Biochemist: How does a binder grip a helical surface that mixes alanines and larger hydrophobic side chains with charged groups and a neighboring loop? That is the problem posed by this site on ATP synthase mitochondrial F1 complex assembly factor 2.

The target sequence is: MHMTTLCNTALDNPTQRNKDQMITAALKFLETDTVCYRVDEPYGLVDLQKNEWDPVLQWTENRYNVTIGSSSSILGPEIPEATKDTLRQHLNSYNFWSLTGFEYVITQLKSVVLSLGIIDRHLSVEQAVLLSRLEEEYQIRCWGSVEWAHDYDTYELRARTAAGALFVHLTSESSTVKHKLMQD

The starting minibinder, 64 residues long, is: SEEERQRAALERIIEIFKKFLERVPPEEREARFERFMKVFPEIVRGMSASELERIAEALEREYQ

Co-folded model of the target and the binder:
């Protein structure tokens, strides 16, 4: 009885356990990060990904002192355990509310790297949205397709991404804000 | 006008965050609002009234 009750009470502390689960999910999402998962062909798209995604990836690696890499392998890049440990520590500096917003942005952009870029104010929302859709933009350039549904989807993505980023900044504690500004 | 709609949407977003701040410990409210006001113009720069209205709707739905 007492041990079961104590275990249930510990299990009913959802703030910390849900936070750990969200961070773990975000780190797994890094393995399939849009910016890290590259194509081998066509040359035009390979070159576009290199020119547009490499600088953001490099910024992230330098900013957090981690190795992430990129891969054209179907399995994606192998993320070093040290990288996961460092990013876990960084994400754990956010409270539960802020992590909810962070997770939302990651879901919208399909990228931890782009989400870090927005939250750390390296990228504008517009930049991050365009980068998250780089392959779609390449297809439009190649085949000239312009559709109203495409424009609507872009506006929705910008609005949702902006909302998530605003929520992270509003809910972040003063110590978290100070820490982020010093890392700039 | 477009500008009037933009202003109304911006004010709507700010009021949502002010209401959220009522749930924050009083000693943290001013610092969190100051951070928000530092970042907010940067995040919404160049957005149309329609986009700002969608942000307000998303915030109202997800976090209120």
């Amino acid at each position: 009885m007492h041990m079961t009750t104590l275990c249930n009470t510990a299990l009913d502390n959802p703030t910390q356990r849900n936070k750990d689960q969200m961070i773990t999910a975000a780190l797994k999402f890094l393995e399939t990060d849009t910016v890290c998962y590259r194509v081998d062909e066509p040359y035009g798209l390979v070159d576009l990904q290199k020119n547009e995604w490499d600088p953001v990836l490099q910024w992230t690696e330098n900013r957090y002192n981690v190795t992430i890499g990129s891969s054209s392998s179907i399995l994606g890049p192998e993320i070093p355990e040290a990288t996961k440990d460092t990013l876990r520590q960084h994400l754990n500096s956010y409270n539960f509310w802020s992590l909810t917003g962070f997770e939302y942005v990651i879901t919208q952009l399909k990228s931890v790297v782009l989400s870090l870029g927005i939250i750390d104010r390296h990228l504008s929302v517009e930049q991050a949205v365009l980068l998250s859709r780089l392959e779609e933009e390449y297809q439009i350039r190649c085949w000239g397709s312009v559709e109203w549904a495409h424009d609507y989807d872009t506006y929705e993505l910008r609005a949702r991404t902006a909302a998530g980023a605003l929520f992270v900044h509003l809910t972040s504690e003063s110590s978290t804000v100070k820490h982020k500004l010093m890392q700039d | 006008s477009e500008e009037e709609r933009q202003r109304a949407a911006l004010e709507r977003i700010i009021e949502i965050f002010k209401k959220f701040l009522e749930r924050v410990p009083p000693e943290e409210r001013e610092a969190r609002f100051e951070r928000f006001m530092k970042v907010f113009p940067e995040i919404v720069r160049g957005m149309s009234a329609s986009e700002l209205e969608r942000i307000a709707e998303a915030l109202e739905r997800e976090y209120q």

Structural biologist: Every structure and every change in binding here is computed, not measured. Each design is compared with the parent sequence, meaning the best one so far.

Biochemist: Binder Glu51, in helix 3, rests against target Tyr155 and forms a salt bridge with target Arg158. After E51H, how well does this binder bind?

Structural biologist: Much less well, by the prediction, so Glu51 stays. The histidine cannot be placed reliably, but a mostly neutral ring is probably a poor replacement for a carboxylate beside arginine.

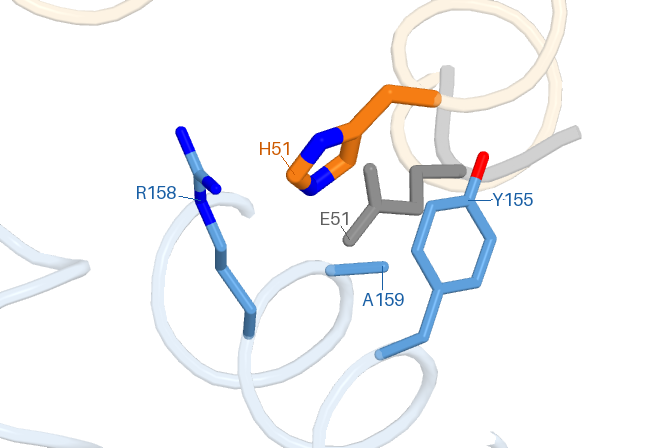
E51H is shown with the old side chain in gray, the new one in orange, and target Tyr155, Arg158 and Ala159 in blue. Only one of the repeated predictions is pictured each time, with dashes for its possible hydrogen bonds; the text goes by what most predictions agree on, which may be fewer bonds.

Biochemist: Binder Leu21, in helix 1, has no consistent contact with the target. Good or bad for binding: L21Y?

Structural biologist: Bad, as modelled, and the leucine is kept. The tyrosine's position is uncertain, so contacts don't explain the loss. Its bulk might disturb the binder's own fold.

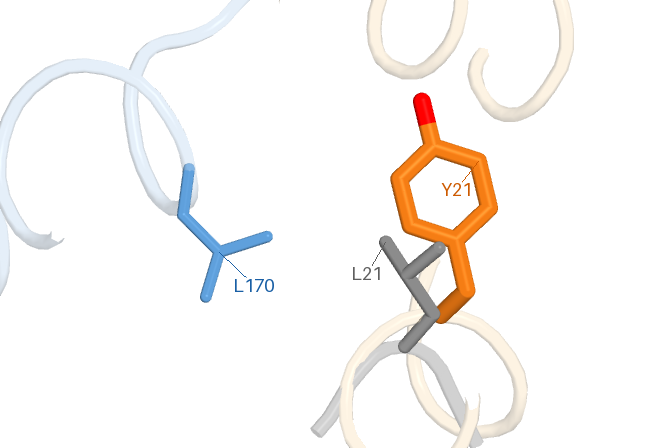
L21Y is shown with target Leu170.

Biochemist: Binder Glu62, in helix 3, also lacks a regular partner on the target. Can the E62L design out-bind the parent sequence?

Structural biologist: Yes, it is predicted to by a wide margin, and it becomes the parent sequence. Leu62 nestles against target Tyr104 and Phe167, while binder Leu59 gains contact with target Leu166. Leucine probably covers aromatic surface where a carboxylate would be costly to bury.

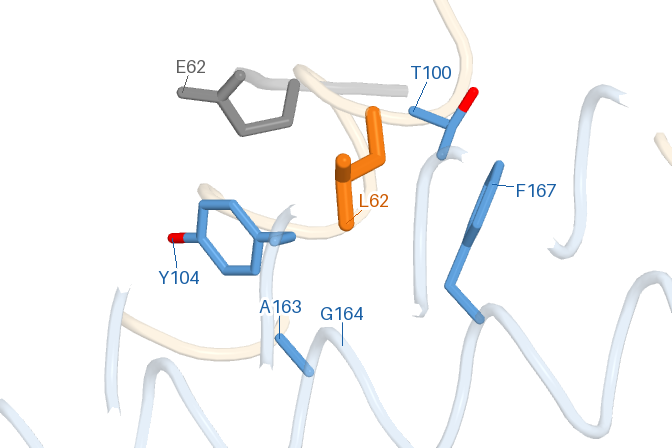
E62L is shown with target Thr100, Tyr104 and Phe167.

Biochemist: Binder Arg32, in helix 2, hydrogen-bonds to the backbone of target Leu170 and Ser172. How well does the design bind after R32M?

Structural biologist: Predicted binding is far weaker, so the substitution is dropped. No dependable arrangement emerges for the methionine. Its side chain cannot donate hydrogen bonds, which is the likely trouble.

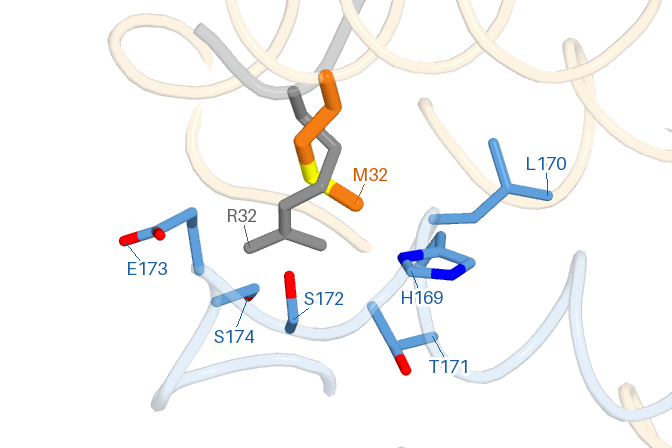
R32M is shown with target Leu170, Thr171 and Ser172.

Biochemist: A turn along that helix, binder Arg35 lies against target Val177, Leu181 and Met182. Is R35I good or bad for binding?

Structural biologist: Very bad in the prediction, and Arg35 remains. Where the isoleucine sits is unclear. Although those partners are hydrophobic, a short, branched side chain may lack the reach to meet them.

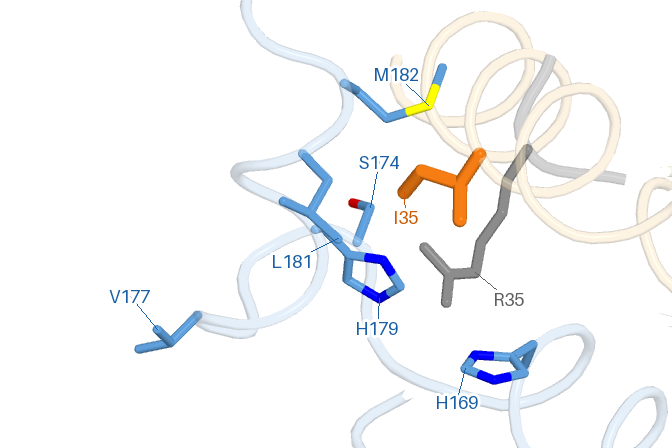
R35I is shown with target Val177, Leu181 and Met182.

Biochemist: Take R23K with R32M. Binder Arg23, in helix 1, grazes target Trp97, and binder Arg32 has its backbone bonds to target Leu170 and Ser172. Can this pair beat the parent sequence?

Structural biologist: No, it is computed to fall far short, and neither substitution is kept. Neither new side chain has a trustworthy position. R32M alone already gives a large loss, so this says little about R23K.

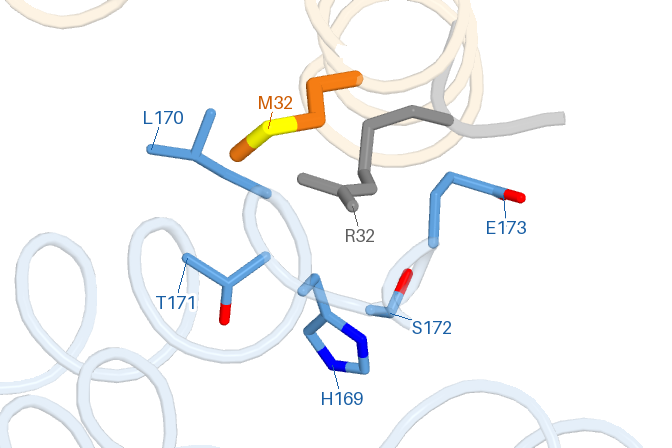
R32M, from the paired substitution, is shown with target Leu170, Ser172 and Glu173.

Biochemist: Binder Leu59, in helix 3, contacts target Ala163, Leu166 and Phe167, while binder Arg35 meets target Val177, Leu181 and Met182. After R35G and L59N together, how is binding?

Structural biologist: Probably weaker, the prediction says, so the parent sequence stands. Gly35 has no lasting contact, and Asn59 only brushes the leucine's former partners. Binder Lys38 is no longer close to the like charge of target Arg121, but any relief seems insufficient. Either substitution could account for the loss.

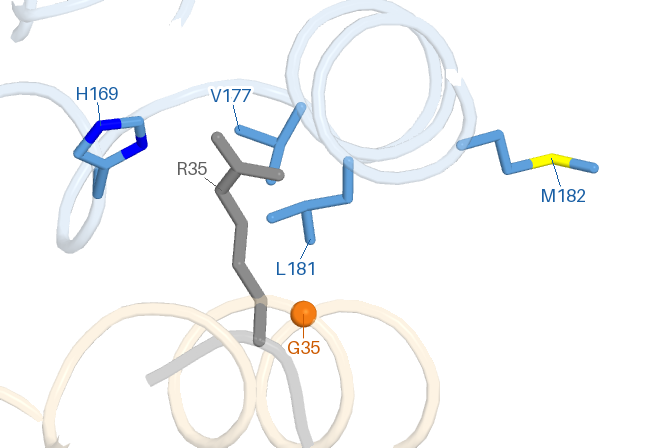
R35G is shown with target His169, Val177, Leu181 and Met182.

Biochemist: L59R alone replaces that same leucine against target Ala163, Leu166 and Phe167. Good or bad?

Structural biologist: Bad for modelled binding, and it is not carried forward. Arg59 finds no stable partner, presumably because a charge suits this nonpolar patch poorly. Binder Phe17 and Phe36 pick up target Leu166, and binder Arg32 bonds to the backbone of target Thr171, without making up the difference.

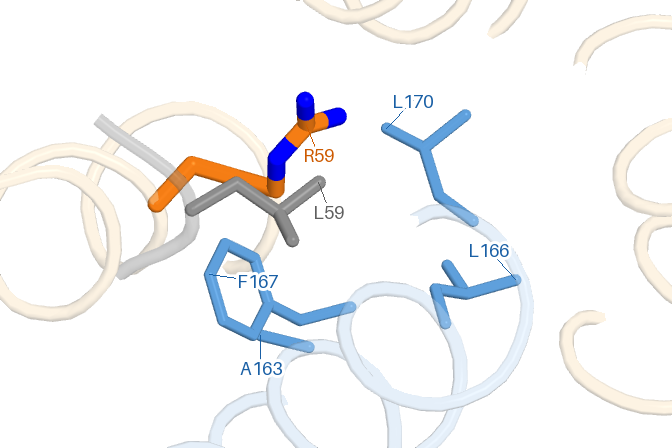
L59R is shown with target Ala163, Leu166 and Phe167.

Biochemist: Binder Met47, in the loop between helices 2 and 3, lightly touches target Arg158 and Ala162. Can M47W out-bind the parent sequence?

Structural biologist: No, it is predicted to trail badly, so Met47 stays. The tryptophan contacts target Val125, Glu126, Arg158, Ala159 and Ala162, with a hydrogen bond to that glutamate. However, binder Ile43 loses target Ala165, and binder Leu59 loses target Leu166. The large ring may make its contacts by levering the neighboring helices away.

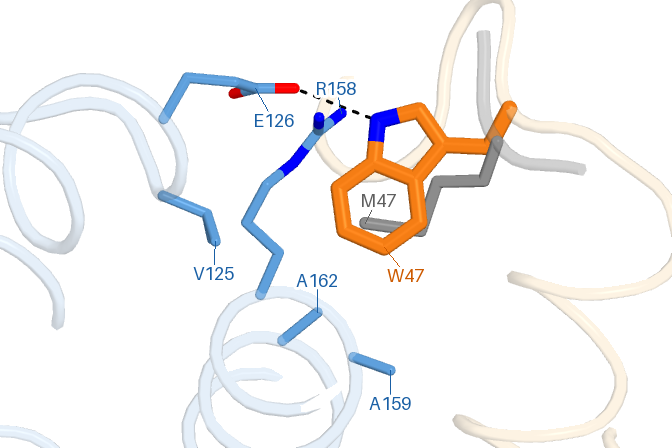
M47W is shown with target Val125, Glu126, Arg158 and Ala162.

Biochemist: Back to binder Leu59, on target Ala163, Leu166 and Phe167. How well does the design bind after L59W?

Structural biologist: It is expected to bind far less well, and leucine is retained. Trp59 keeps those partners, adds target Leu170 and hydrogen-bonds to the backbone of target Ala163. Binder Tyr63 gains target Phe167, but binder Ile43 again loses target Ala165. Extra bulk here may spoil the fit farther along the interface.

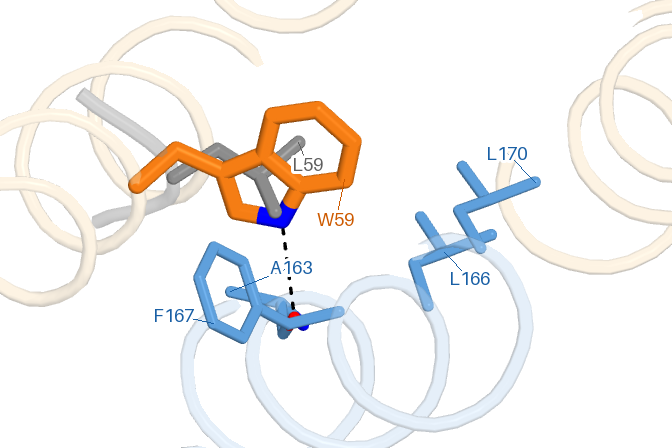
L59W is shown with target Ala163, Leu166, Phe167 and Leu170.

Biochemist: Binder Ile55, in helix 3, sits over target Ala159, Ala162 and Ala163. Good or bad for binding: I55V?

Structural biologist: Good, with a large predicted gain, so I55V joins E62L in the parent sequence. Val55 still touches target Ala159 and Ala163, and binder Met47 now settles against target Arg158. Alanines make a shallow surface, and removing one carbon may let the binder lie closer to it.

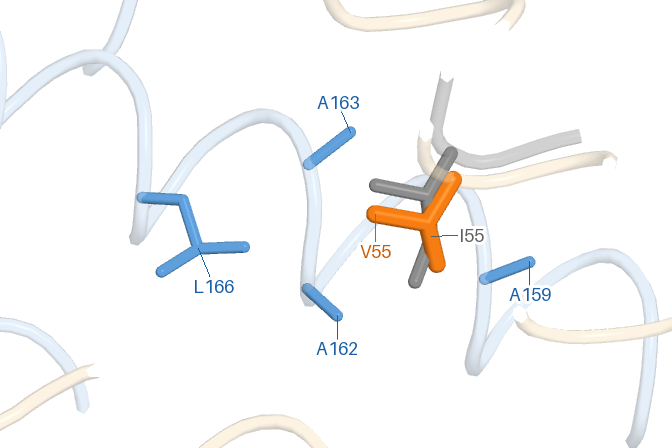
I55V is shown with target Ala159, Ala162 and Ala163.

Biochemist: In this parent sequence, binder Arg32 bonds to the backbone of target Ser172. Can R32M come out ahead here?

Structural biologist: No, it falls far short in the prediction and is set aside. Met32 merely skims target Leu170 and Ser174. Binder Arg35 loses target Val177, and binder Lys38 leaves target Arg121. Without the hydrogen bond, the target's loop is probably held less securely.

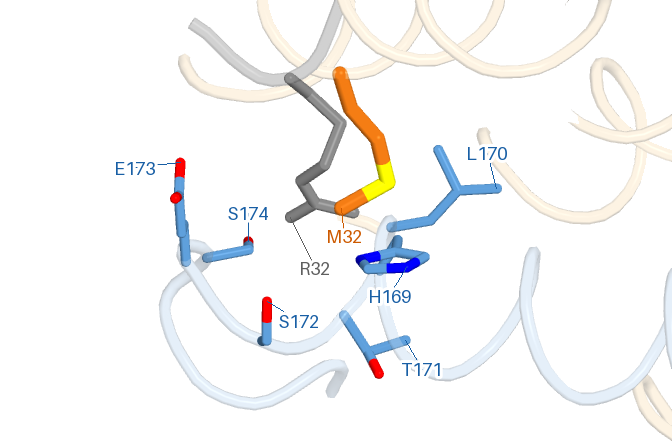
R32M is shown with target Leu170, Ser172 and Ser174.

Biochemist: Binder Arg35 now hydrogen-bonds to the backbone of target His169 and Ser172, and lies along target Ser172, Val177 and Leu181. After R35E, how well does it bind?

Structural biologist: Much more weakly, as computed, so arginine stays. Glu35 holds no persistent contact, and the separation of binder Lys38 from target Arg121 brings no rescue. A carboxylate cannot donate hydrogen bonds to backbone carbonyls, and like isoleucine and glycine, glutamate lacks arginine's reach. Both may matter.

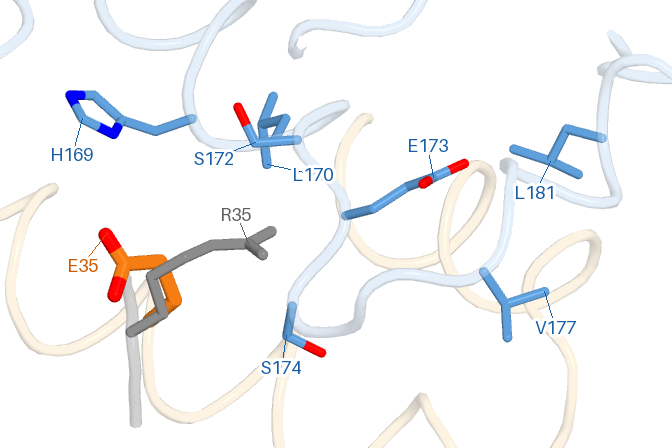
R35E is shown with target His169, Ser172, Val177 and Leu181.

Biochemist: R32S puts a small polar residue where binder Arg32 bonds to the backbone of target Ser172. Good or bad?

Structural biologist: Bad, with a large predicted loss, and the parent sequence is unchanged. Ser32 makes only glancing contact with target Leu170 and Ser172, while binder Leu59 loses target Phe167. Taken with methionine, this suggests the position needs both length and a hydrogen-bond donor.

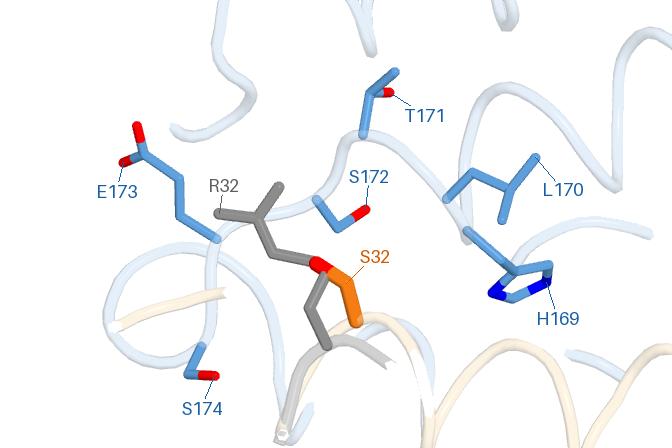
R32S is shown with target Leu170, Thr171 and Ser172.

Biochemist: Binder Glu28, in helix 2, just reaches target Ser174, and binder Met47 leans on target Arg158. Can E28V with M47Y out-bind the parent sequence?

Structural biologist: No, modelled binding is far poorer, and both are dropped. Val28 has no regular partner, while Tyr47 hydrogen-bonds to target Glu126 and touches target Ala162. Binder Arg23 gains target Trp97, binder Arg54 gains target Ala159, and binder Lys38 parts from target Arg121. These contacts don't explain the loss. It echoes M47W, but the two substitutions cannot be separated.

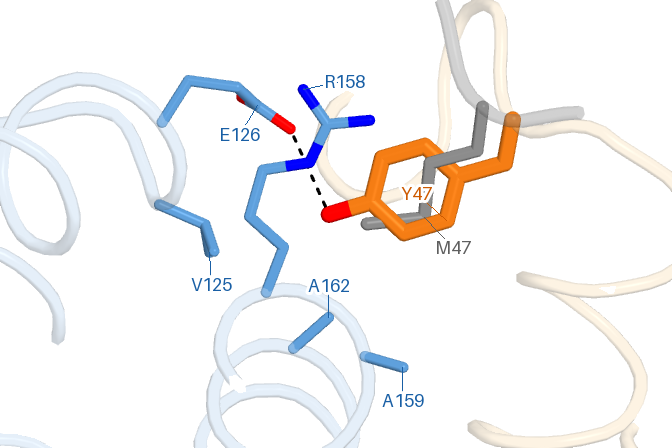
M47Y is shown with target Glu126, Arg158 and Ala162.

Biochemist: Binder Glu42, in helix 2, forms a salt bridge with target Arg121, and Gly46 in the binder's loop grazes target Arg158. How is binding after E42I and G46P?

Structural biologist: Predicted to be much worse, so neither is adopted. Neither new residue keeps a target contact. Binder Phe20 gains target Trp97 and binder Arg32 gains target Glu173, but binder Arg35, Lys38 and Ile43 part from target Val177, Arg121 and Ala165, respectively. The missing salt bridge, a loop strained by proline, or both could be responsible.

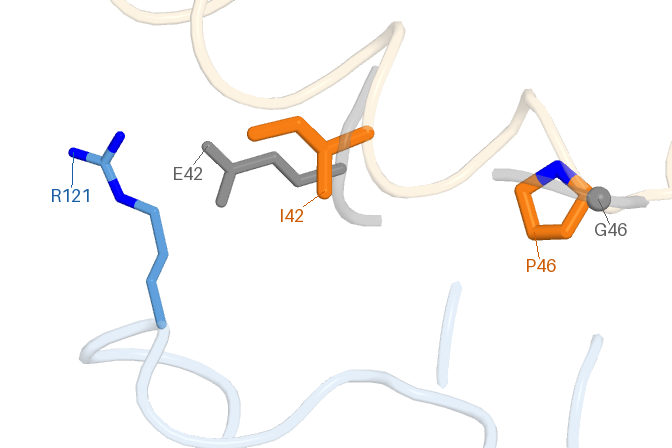
E42I and G46P are shown with target Arg121.

Biochemist: Binder Phe40, in helix 2, presses on target Leu166, and binder Val55 covers target Ala159 and Ala163. Good or bad for binding: F40L with V55A?

Structural biologist: Good, according to the prediction, and both are carried forward. Leu40 keeps target Leu166, and Ala55 keeps target Ala159. Binder Ile13, Arg23 and Met47 gain target Leu166, Trp97 and Ala159, respectively, while binder Arg35 loses target Val177 and binder Lys38 moves off target Arg121. Smaller side chains may allow closer seating, though neither substitution can take the credit alone.

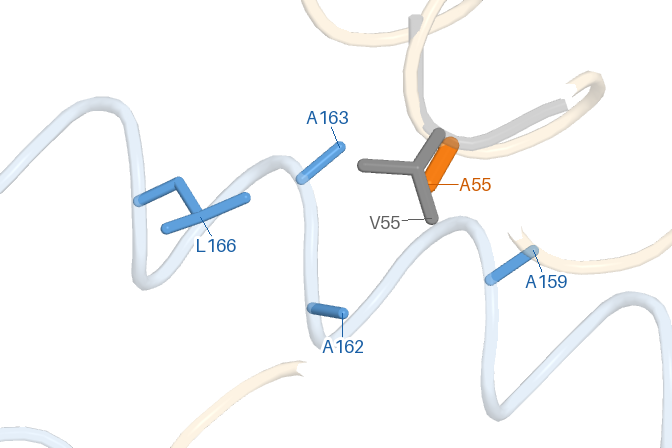
V55A is shown with target Ala159, Ala162 and Ala163.

Biochemist: Which design is best overall?

Structural biologist: That one, which differs from the start by F40L, I55A and E62L. It is predicted to bind far better than the starting design, and its interface is modelled with confidence.

Its sequence is: SEEERQRAALERIIEIFKKFLERVPPEEREARFERFMKVLPEIVRGMSASELERAAEALERLYQ

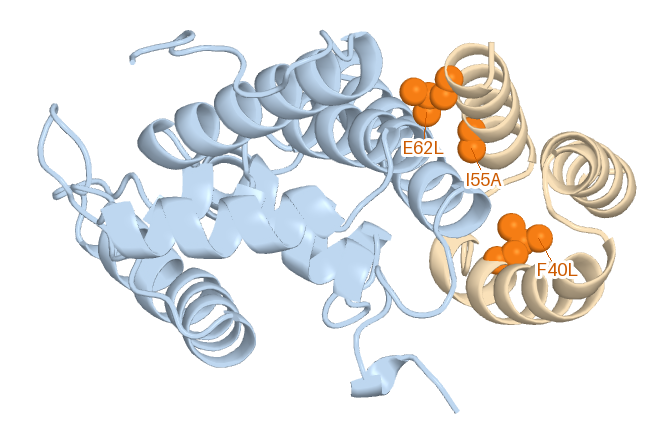
The whole complex shows the target in pale blue and the binder in pale orange, with binder Leu40, Ala55 and Leu62 as orange spheres.

Biochemist: So what does this target want from a binder?

Structural biologist: The predictions favor a close-fitting hydrophobic center. Binder Ile13, Phe17, Phe20, Phe36, Leu40 and Ile43 gather around target Leu166 and Leu170. Leucine suits binder position 59, against target Ala163, Leu166 and Phe167, and position 62, against target Tyr104 and Phe167. A small side chain is favored at binder position 55, over the target's alanines, and flexible methionine at position 47.

Around that center, they favor arginines at binder positions 32 and 35, which reach the target backbone around His169 and Ser172. They also favor binder Glu51 opposite target Arg158 and, less certainly, binder Glu42 opposite target Arg121.

They argue against replacing those arginines or breaking those salt bridges, against a charge at binder position 59, and against large aromatic rings at binder positions 21, 47 and 59. At 47 and 59, a bigger side chain can touch more of the target and still lower predicted binding.